# Reading a Nanobody Interface on a DUF3768 Protein

How does a small binder hold a surface that is greasy in one place and charged in the next? The target, a DUF3768 domain-containing protein from Caulobacter, offers an exposed strand with oily side chains and an arginine, and beside it a helix that mixes oily, polar and positively charged residues. A binder must cover the oily parts without stranding its own charges there, and must still satisfy the polar groups around them.

The binder is a nanobody, which reaches the target mainly through three loops, CDR1, CDR2 and CDR3. Structures and binding effects alike are calculated here; nothing has been measured.

Target sequence: MTTIDASPVRELNDRFRMEVDHTLGRWVITSALNAKGPLFVQRACRAVQTFTAFGPENDPFGEHDCATLTLDNEAIIWKIDTYLDAEMKYAADHPEDPKRSYRVMTVMLSSDY

Starting nanobody: QVQLQESGGGLVQAGGSLRLSCAASGSTDYILYTGWYRQAPGKEREQVAGITFNGRPNYADSVKGRFTISRDNDTVYLQMNSLKPEDTAVYYCAAYPLVVLGSSDEYEYWGQGTQVTVSS

Residues are numbered sequentially along each chain, not by an antibody scheme. On the target, the strand runs from Arg26 to Ile29, the main helix presents Asn34 to Gln49, and Glu19, Val20 and His22 lie to one side. Each variant below is built on the running best, which is at first the starting nanobody.

## CDR1 beside the strand and helix

Tyr33 of the binder sits in CDR1, facing the target's His22. What does Y33L do, trading an aromatic ring for a smaller oily chain?

Result: predicted affinity is lower, and the starting design is kept. Tyr33 packs against target His22, whereas Leu33 only grazes Glu19, Val20 and His22. The likely reason is that leucine offers less surface and no ring to cover the histidine.

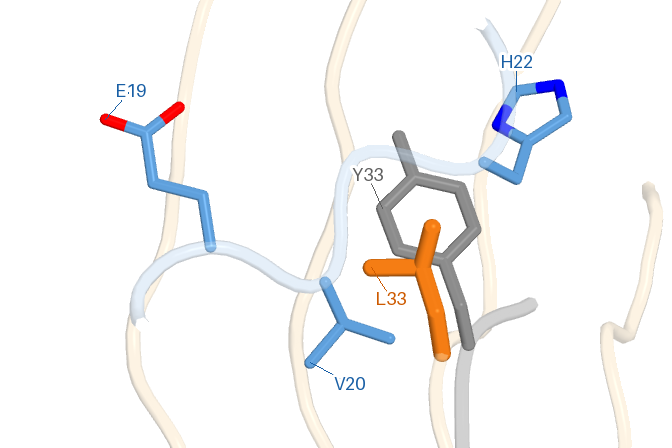
Y33L, with the old side chain in gray, the new one in orange and the target's Glu19, Val20 and His22 in blue. Throughout, dashed lines are the polar contacts of just the one model drawn; a bond that most other predictions lack is treated as absent in the text.

What if the same position becomes long and positively charged, as in Y33R?

Result: this mutation is expected to hurt, so the running best does not change. Arg33 hydrogen-bonds to the backbone of target Glu19 and packs on Val20, but the contact with His22 is gone. The new polar contact probably does not repay the loss of the aromatic one.

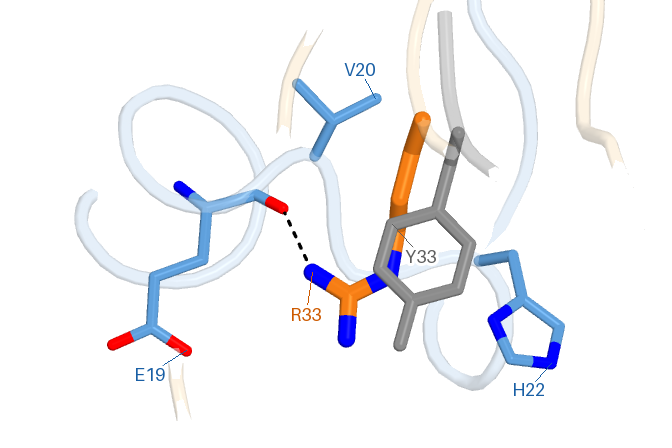
Y33R near the target's Glu19, Val20 and His22.

Tyr30 in CDR1 reaches the target's helix, and Val99 in CDR3 lies along its strand. What does Y30K + V99N do?

Result: computed binding stays about level, and neither mutation is carried forward. Tyr30 packs on target Ile29, Asn34, Pro38 and Val41 and hydrogen-bonds to Asn34; Lys30 keeps only that hydrogen bond. Asn99 keeps its backbone pairing with Ile29 but not with Trp27. The contacts alone do not explain why so much lost packing costs so little.

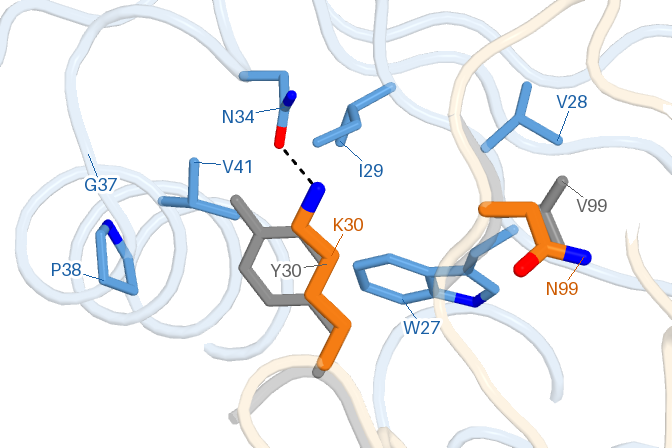
Y30K + V99N, with the target's Trp27, Val28, Ile29, Asn34, Gly37, Pro38 and Val41.

## CDR2 over the helix, with CDR1 and CDR3 alongside

Phe53 in CDR2 lies over the target's helix, and Tyr96 in CDR3 sits by His22. What follows from F53I + Y96F?

Result: predicted affinity is higher, and this pair becomes the running best. Phe53 packs on target Cys45, Arg46 and Gln49; Ile53 packs on Gln42 and Arg46 instead. Phe96 keeps the packing on His22 but leaves Arg26. Nearby, the binder's Leu32 gains Cys45, while Thr52 gains Glu19 and a hydrogen bond to Gln49. A better fit around the smaller Ile53 is one possible reason, but the two mutations are not separated.

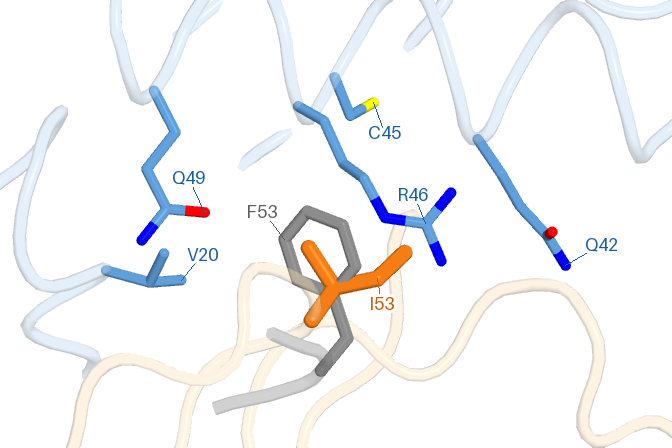
F53I, with the target's Val20, Gln42, Cys45, Arg46 and Gln49.

Return to Tyr30. What does Y30H do, with a smaller, more polar ring?

Result: computed binding goes down, and Tyr30 stays. His30 still packs on target Pro38 and Val41, but loses Ile29 and both the packing and the hydrogen bond at Asn34. The loss of that hydrogen bond may matter, since Lys30 kept it in the variant that held level. The binder's Arg71 also comes near target Arg46, a pairing of like charges.

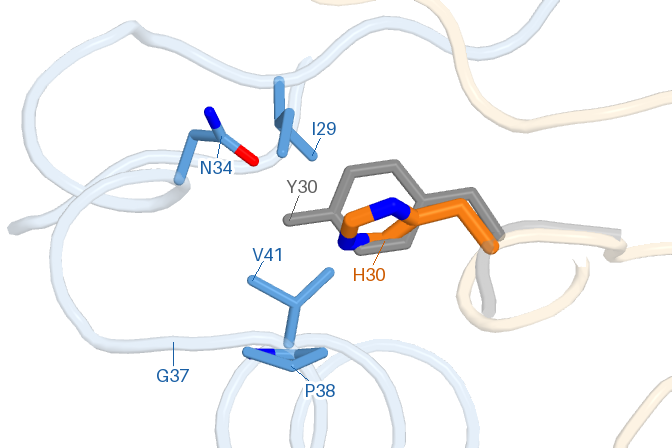
Y30H beside the target's Ile29, Asn34, Gly37, Pro38 and Val41.

Leu98 in CDR3 sits among the strand's oily residues. What does L98E do, placing a negative charge there?

Result: predicted affinity is much lower, so Leu98 remains. Leu98 packs on target Trp27, Val28, Ile29 and Cys45. Glu98 still touches Trp27, Ile29 and Cys45, and adds Val41, so contact is not what is missing. More likely, a charged group pays a heavy price for sitting among oily side chains, even though binder residues Ile53 and Asn54 gain hydrogen bonds to Arg46.

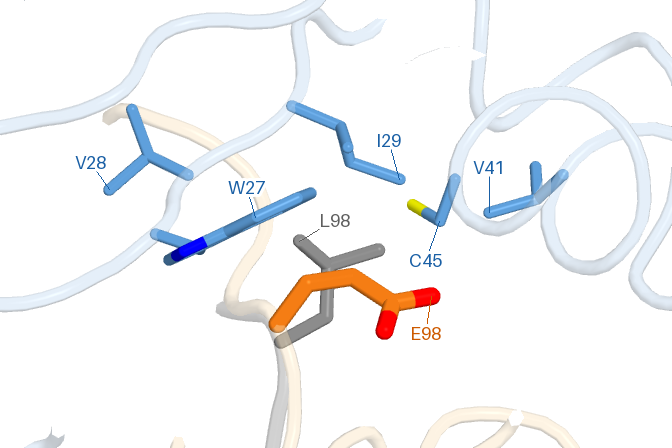
L98E, with the target's Trp27, Val28, Ile29, Val41 and Cys45.

What happens when all three loops change together, in Y30S + N54L + V99Y + V100Y?

Result: the combination is expected to hurt badly, and none of it is carried forward. Before, Tyr30 and Val100 pack on the target's Ile29 and Asn34, Asn54 holds Gln49, and Val99 pairs by backbone with Trp27 and Ile29. Afterward, the model finds no dependable placement for any of the four new residues. Bulky tyrosines may not fit against the strand, but the mutations cannot be judged singly.

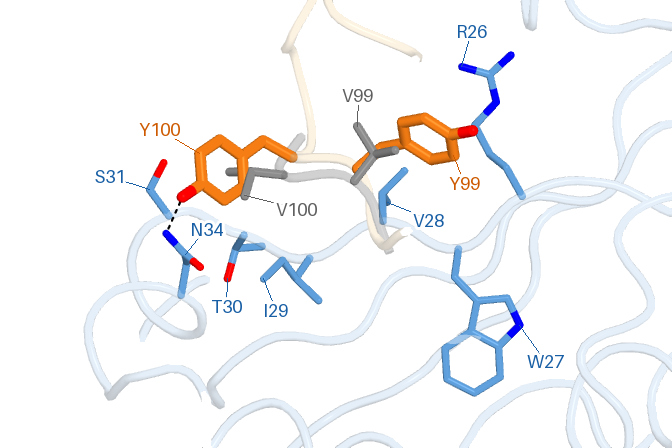
V99Y + V100Y, with the target's Arg26, Trp27, Val28, Ile29, Thr30, Ser31 and Asn34.

Asn54 in CDR2 meets the target's Gln49. What does N54D do, swapping an amide for an acid of similar size?

Result: computed binding drops a long way, and Asn54 is retained. Asn54 packs on Gln49 and hydrogen-bonds to it through its own backbone. Asp54 makes only passing contact, and neighboring Thr52 loses its hydrogen bond to the same glutamine. The lost polar contacts plausibly account for the drop, and the negative charge finds no compensating partner.

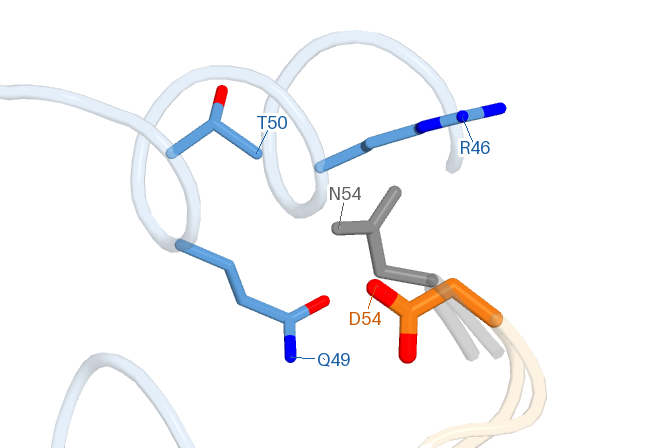
N54D near the target's Arg46, Gln49 and Thr50.

## CDR3 along the strand

Leu101 in CDR3 runs beside the strand. What does L101K do, replacing an oily chain with a positive one?

Result: predicted affinity is essentially unchanged, and Leu101 stays in the running best. The leucine packs on target Val28, and the lysine gives that up. The backbone hydrogen bond to Ile29 survives, which may be why the swap is tolerated.

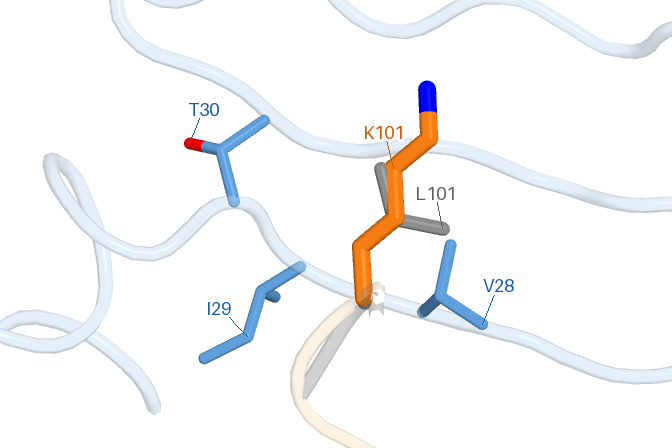
L101K, with the target's Val28, Ile29 and Thr30.

Tyr107, also in CDR3, packs on the target's Arg26. What does Y107F do, removing only the hydroxyl?

Result: no real difference is expected, and the running best is kept. Phe107 still packs on Arg26 and adds a hydrogen bond to it from the binder's backbone. The ring seems to do the work here, with the hydroxyl adding little.

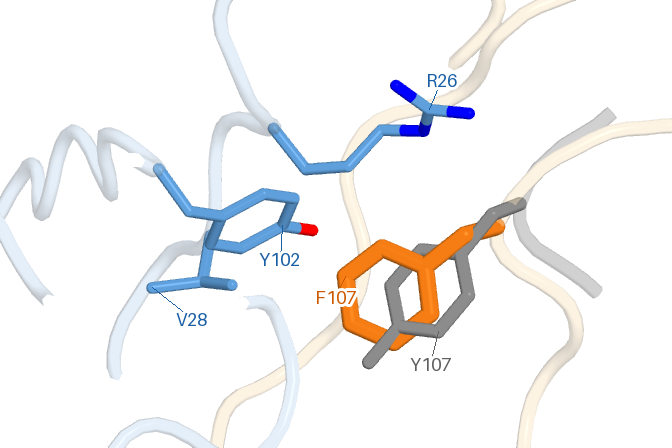
Y107F, with the target's Arg26, Val28 and Tyr102.

Back at position 101, what does L101E do, with a negative charge in place of leucine?

Result: computed binding goes up, and Glu101 joins the running best. Like the lysine, it gives up packing on target Val28 and keeps the backbone pairing with Ile29. The contacts therefore do not show why glutamate does better than lysine; the sign of the charge may matter, but no partner for it is seen.

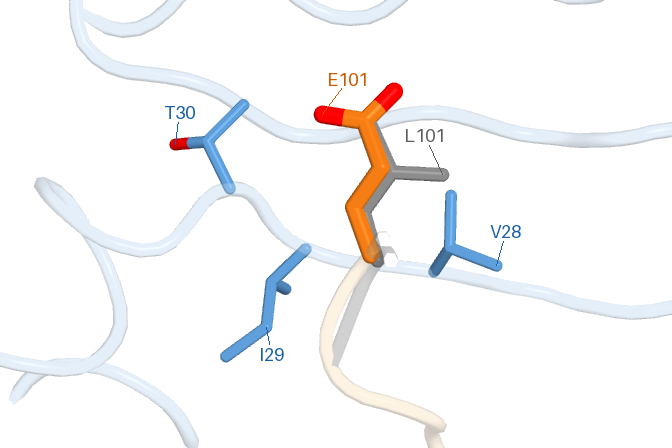
L101E beside the target's Val28, Ile29 and Thr30.

Phe96 faces the target's His22, and Val99 pairs with the strand. What does F96D + V99D do?

Result: predicted affinity falls steeply, and both mutations are dropped. Asp99 gains a salt bridge with target Arg26 and keeps its backbone pairing with Trp27 and Ile29. Asp96 hydrogen-bonds to His22 and still packs on it. Elsewhere, Tyr30 leaves Ile29 and Asn54 loses its backbone hydrogen bond to Gln49. Burying acids may cost more than these new contacts return, though the pair leaves each one's share unknown.

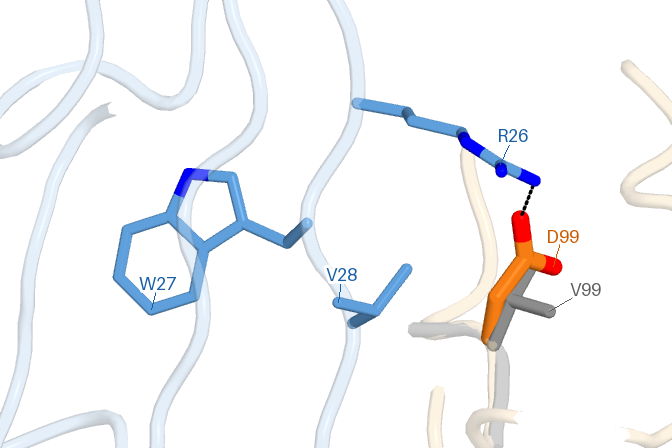
V99D, with the target's Arg26, Trp27 and Val28.

## CDR2 at the helix, and the CDR3 core

What does N54S do, putting a smaller polar residue over the target's helix?

Result: binding is predicted to hold about steady, and Asn54 stays for now. Ser54 loses the packing on target Arg46 and Gln49, keeps the backbone hydrogen bond to Gln49, and adds another hydrogen bond to it. Gain and loss probably offset each other.

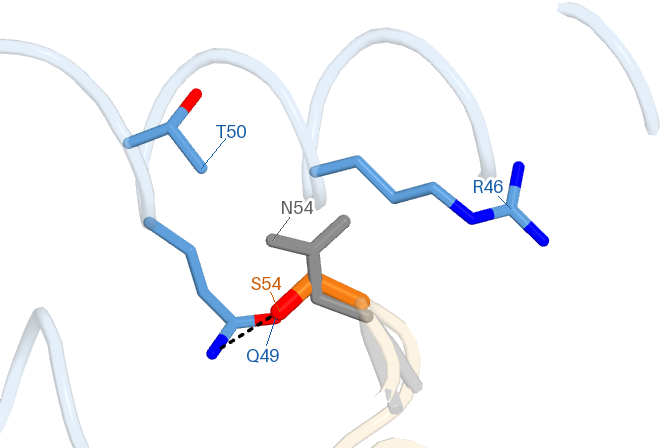
N54S, with the target's Arg46, Gln49 and Thr50.

What does T28I + N54S + L98V + V99L do, spanning all three loops?

Result: predicted affinity is higher, and all four mutations enter the running best. Position 28 has no steady target contact before or after. Val98 keeps Leu98's packing on target Trp27, Val28, Ile29 and Cys45, and Leu99 keeps the backbone pairing with Trp27 and Ile29. Since N54S alone changes little, the gain probably comes from the other mutations or from the combination; the contacts do not say which.

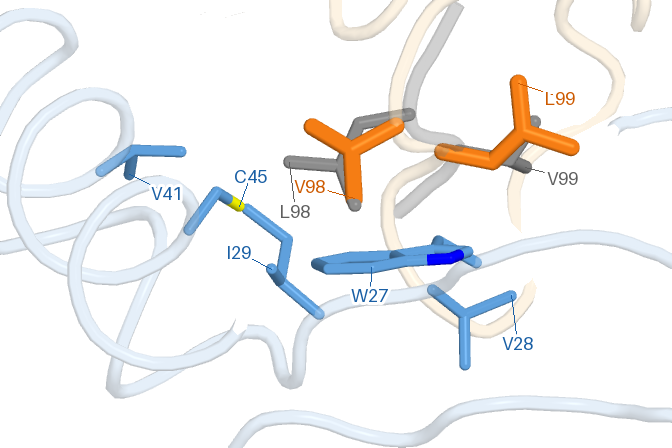
L98V + V99L, with the target's Trp27, Val28, Ile29, Val41 and Cys45.

Ile53 rests on the helix. What does I53L do, changing only the shape of an oily side chain?

Result: computed binding barely moves, and Ile53 is kept. Leu53 holds on to target Gln42 and Arg46 and adds Cys45, while the binder's Arg56 packs on Glu19. Similar size and oiliness probably make the two interchangeable.

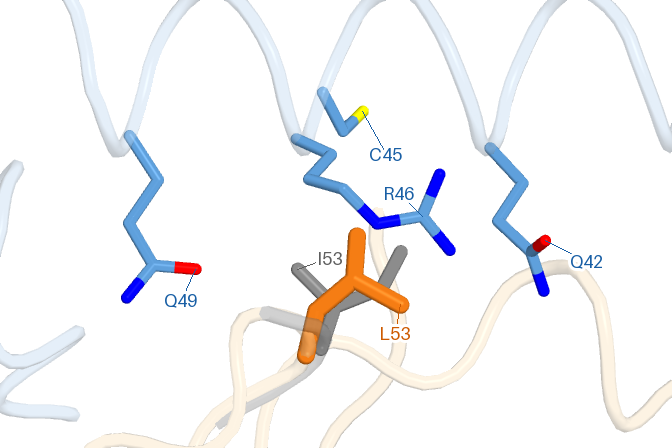
I53L over the target's Gln42, Cys45, Arg46 and Gln49.

What does S54Y + R56I do, making one CDR2 residue bulky and another uncharged?

Result: the pair is expected to hurt severely, and neither mutation is kept. Tyr54 packs on target Arg46 and Gln49 and hydrogen-bonds to the backbone of Gln42, but Ser54's hydrogen bonds to Gln49 disappear. Ile56 makes no steady contact, where Arg56 forms a salt bridge with Glu19. Thr52 also loses Gln49. Lost charge pairing is a plausible part of the cost, but the shares are not separated.

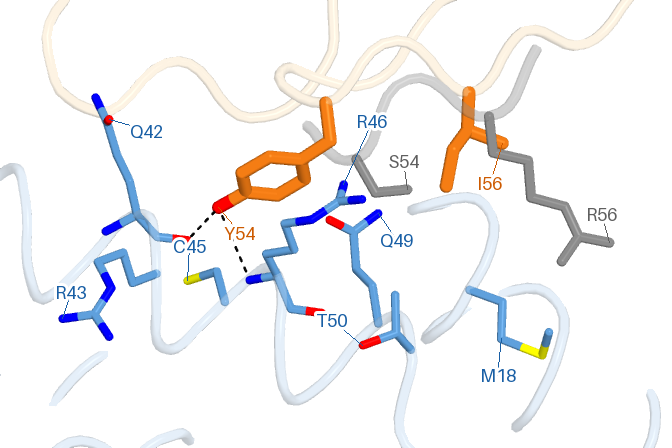
S54Y + R56I, with the target's Met18, Gln42, Arg43, Cys45, Arg46, Gln49 and Thr50.

## CDR3 and CDR1 around the strand

What does D29T + V98E + L99D + Y107D do, moving charge from CDR1 into CDR3?

Result: predicted affinity is lower, and the running best stands. Thr29 trades packing on target Pro38 for a backbone hydrogen bond to Gln42. Glu98 loses Val28 and Cys45, and Asp107 loses Arg26, although Asp99 forms a salt bridge with that arginine. Glutamate at 98 was costly by itself in the earlier leucine background, so it is a likely contributor, but not a proven one.

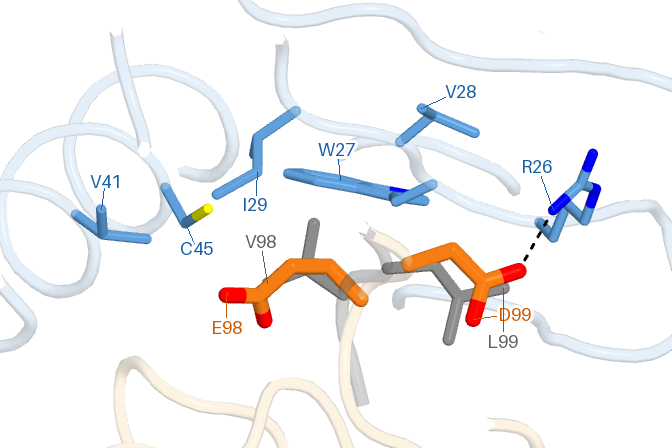
V98E + L99D, with the target's Arg26, Trp27, Val28, Ile29, Val41 and Cys45.

Leu32 in CDR1 and Leu99 in CDR3 both lie near the strand. What does L32Y + L99I do?

Result: computed binding goes down sharply, so both leucines stay. Tyr32 keeps target Val20 but loses Trp27 and Cys45. Ile99 keeps its backbone pairing and adds packing on Arg26 and Val28. Around them, the binder's Tyr33 and Thr52 leave Val20, and Tyr37 no longer packs on His22. The larger, more polar Tyr32 may disturb its neighbors, though the pair does not prove it.

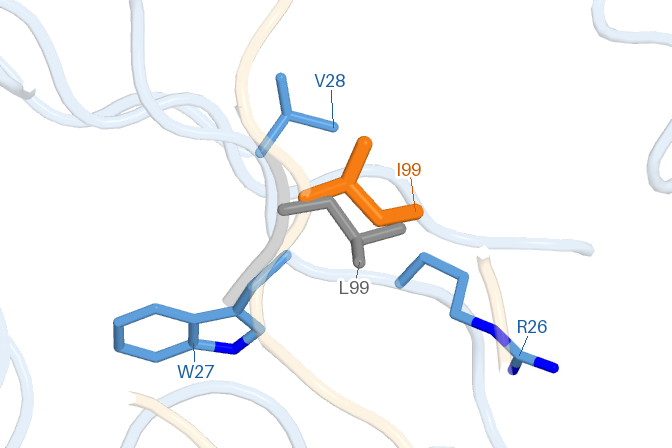
L99I, with the target's Arg26, Trp27 and Val28.

Phe96 packs on the target's His22. What does F96E do by itself?

Result: predicted affinity is far lower, and Phe96 remains. Glu96 merely skims Val20, His22 and Gly25, and the binder's Tyr37 also stops packing on His22. An aromatic ring probably suits this spot better than a flexible charged chain. Arg71 again approaches target Arg46, like charge to like.

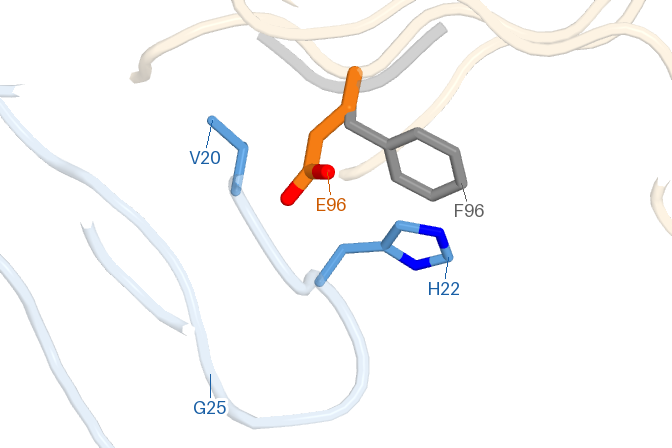
F96E, with the target's Val20, His22 and Gly25.

The overall best is therefore the variant that took in T28I + N54S + L98V + V99L, on top of F53I + Y96F and L101E. Its predicted affinity is much higher than that of the starting nanobody.

Final nanobody: QVQLQESGGGLVQAGGSLRLSCAASGSIDYILYTGWYRQAPGKEREQVAGITISGRPNYADSVKGRFTISRDNDTVYLQMNSLKPEDTAVYYCAAFPVLVEGSSDEYEYWGQGTQVTVSS

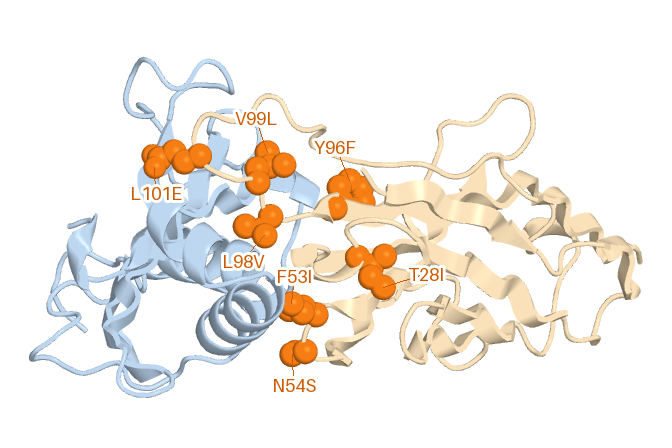
The whole final complex, with the target in pale blue, the binder in pale orange and the side chains that differ from the start as orange spheres.

## What this target wants from a binder

The predictions favor an oily CDR3 core against the strand. Position 98 needs an aliphatic residue, leucine or valine, to cover Trp27, Val28, Ile29 and Cys45; glutamate there is costly. Position 99 pairs through its backbone, and leucine serves in the best design, but its side-chain preference is never tested alone.

Around His22, aromatic residues are favored. Tyr33 outdoes leucine and arginine, and position 96 accepts phenylalanine but not glutamate. At 107, tyrosine and phenylalanine are equivalent against Arg26. At 101, glutamate is preferred over leucine or lysine, for reasons the contacts leave open.

Over the helix, position 53 takes isoleucine or leucine, and position 54 a small, uncharged polar residue, asparagine or serine, that can hold Gln49; aspartate fails there. Tyr30 is better than histidine, while lysine was tolerated only alongside a second mutation. Keeping Leu32, and Arg56 opposite Glu19, looks prudent, though both were changed only in pairs. Above all, avoid placing acids in the oily center or against His22, even where they can find a new polar partner.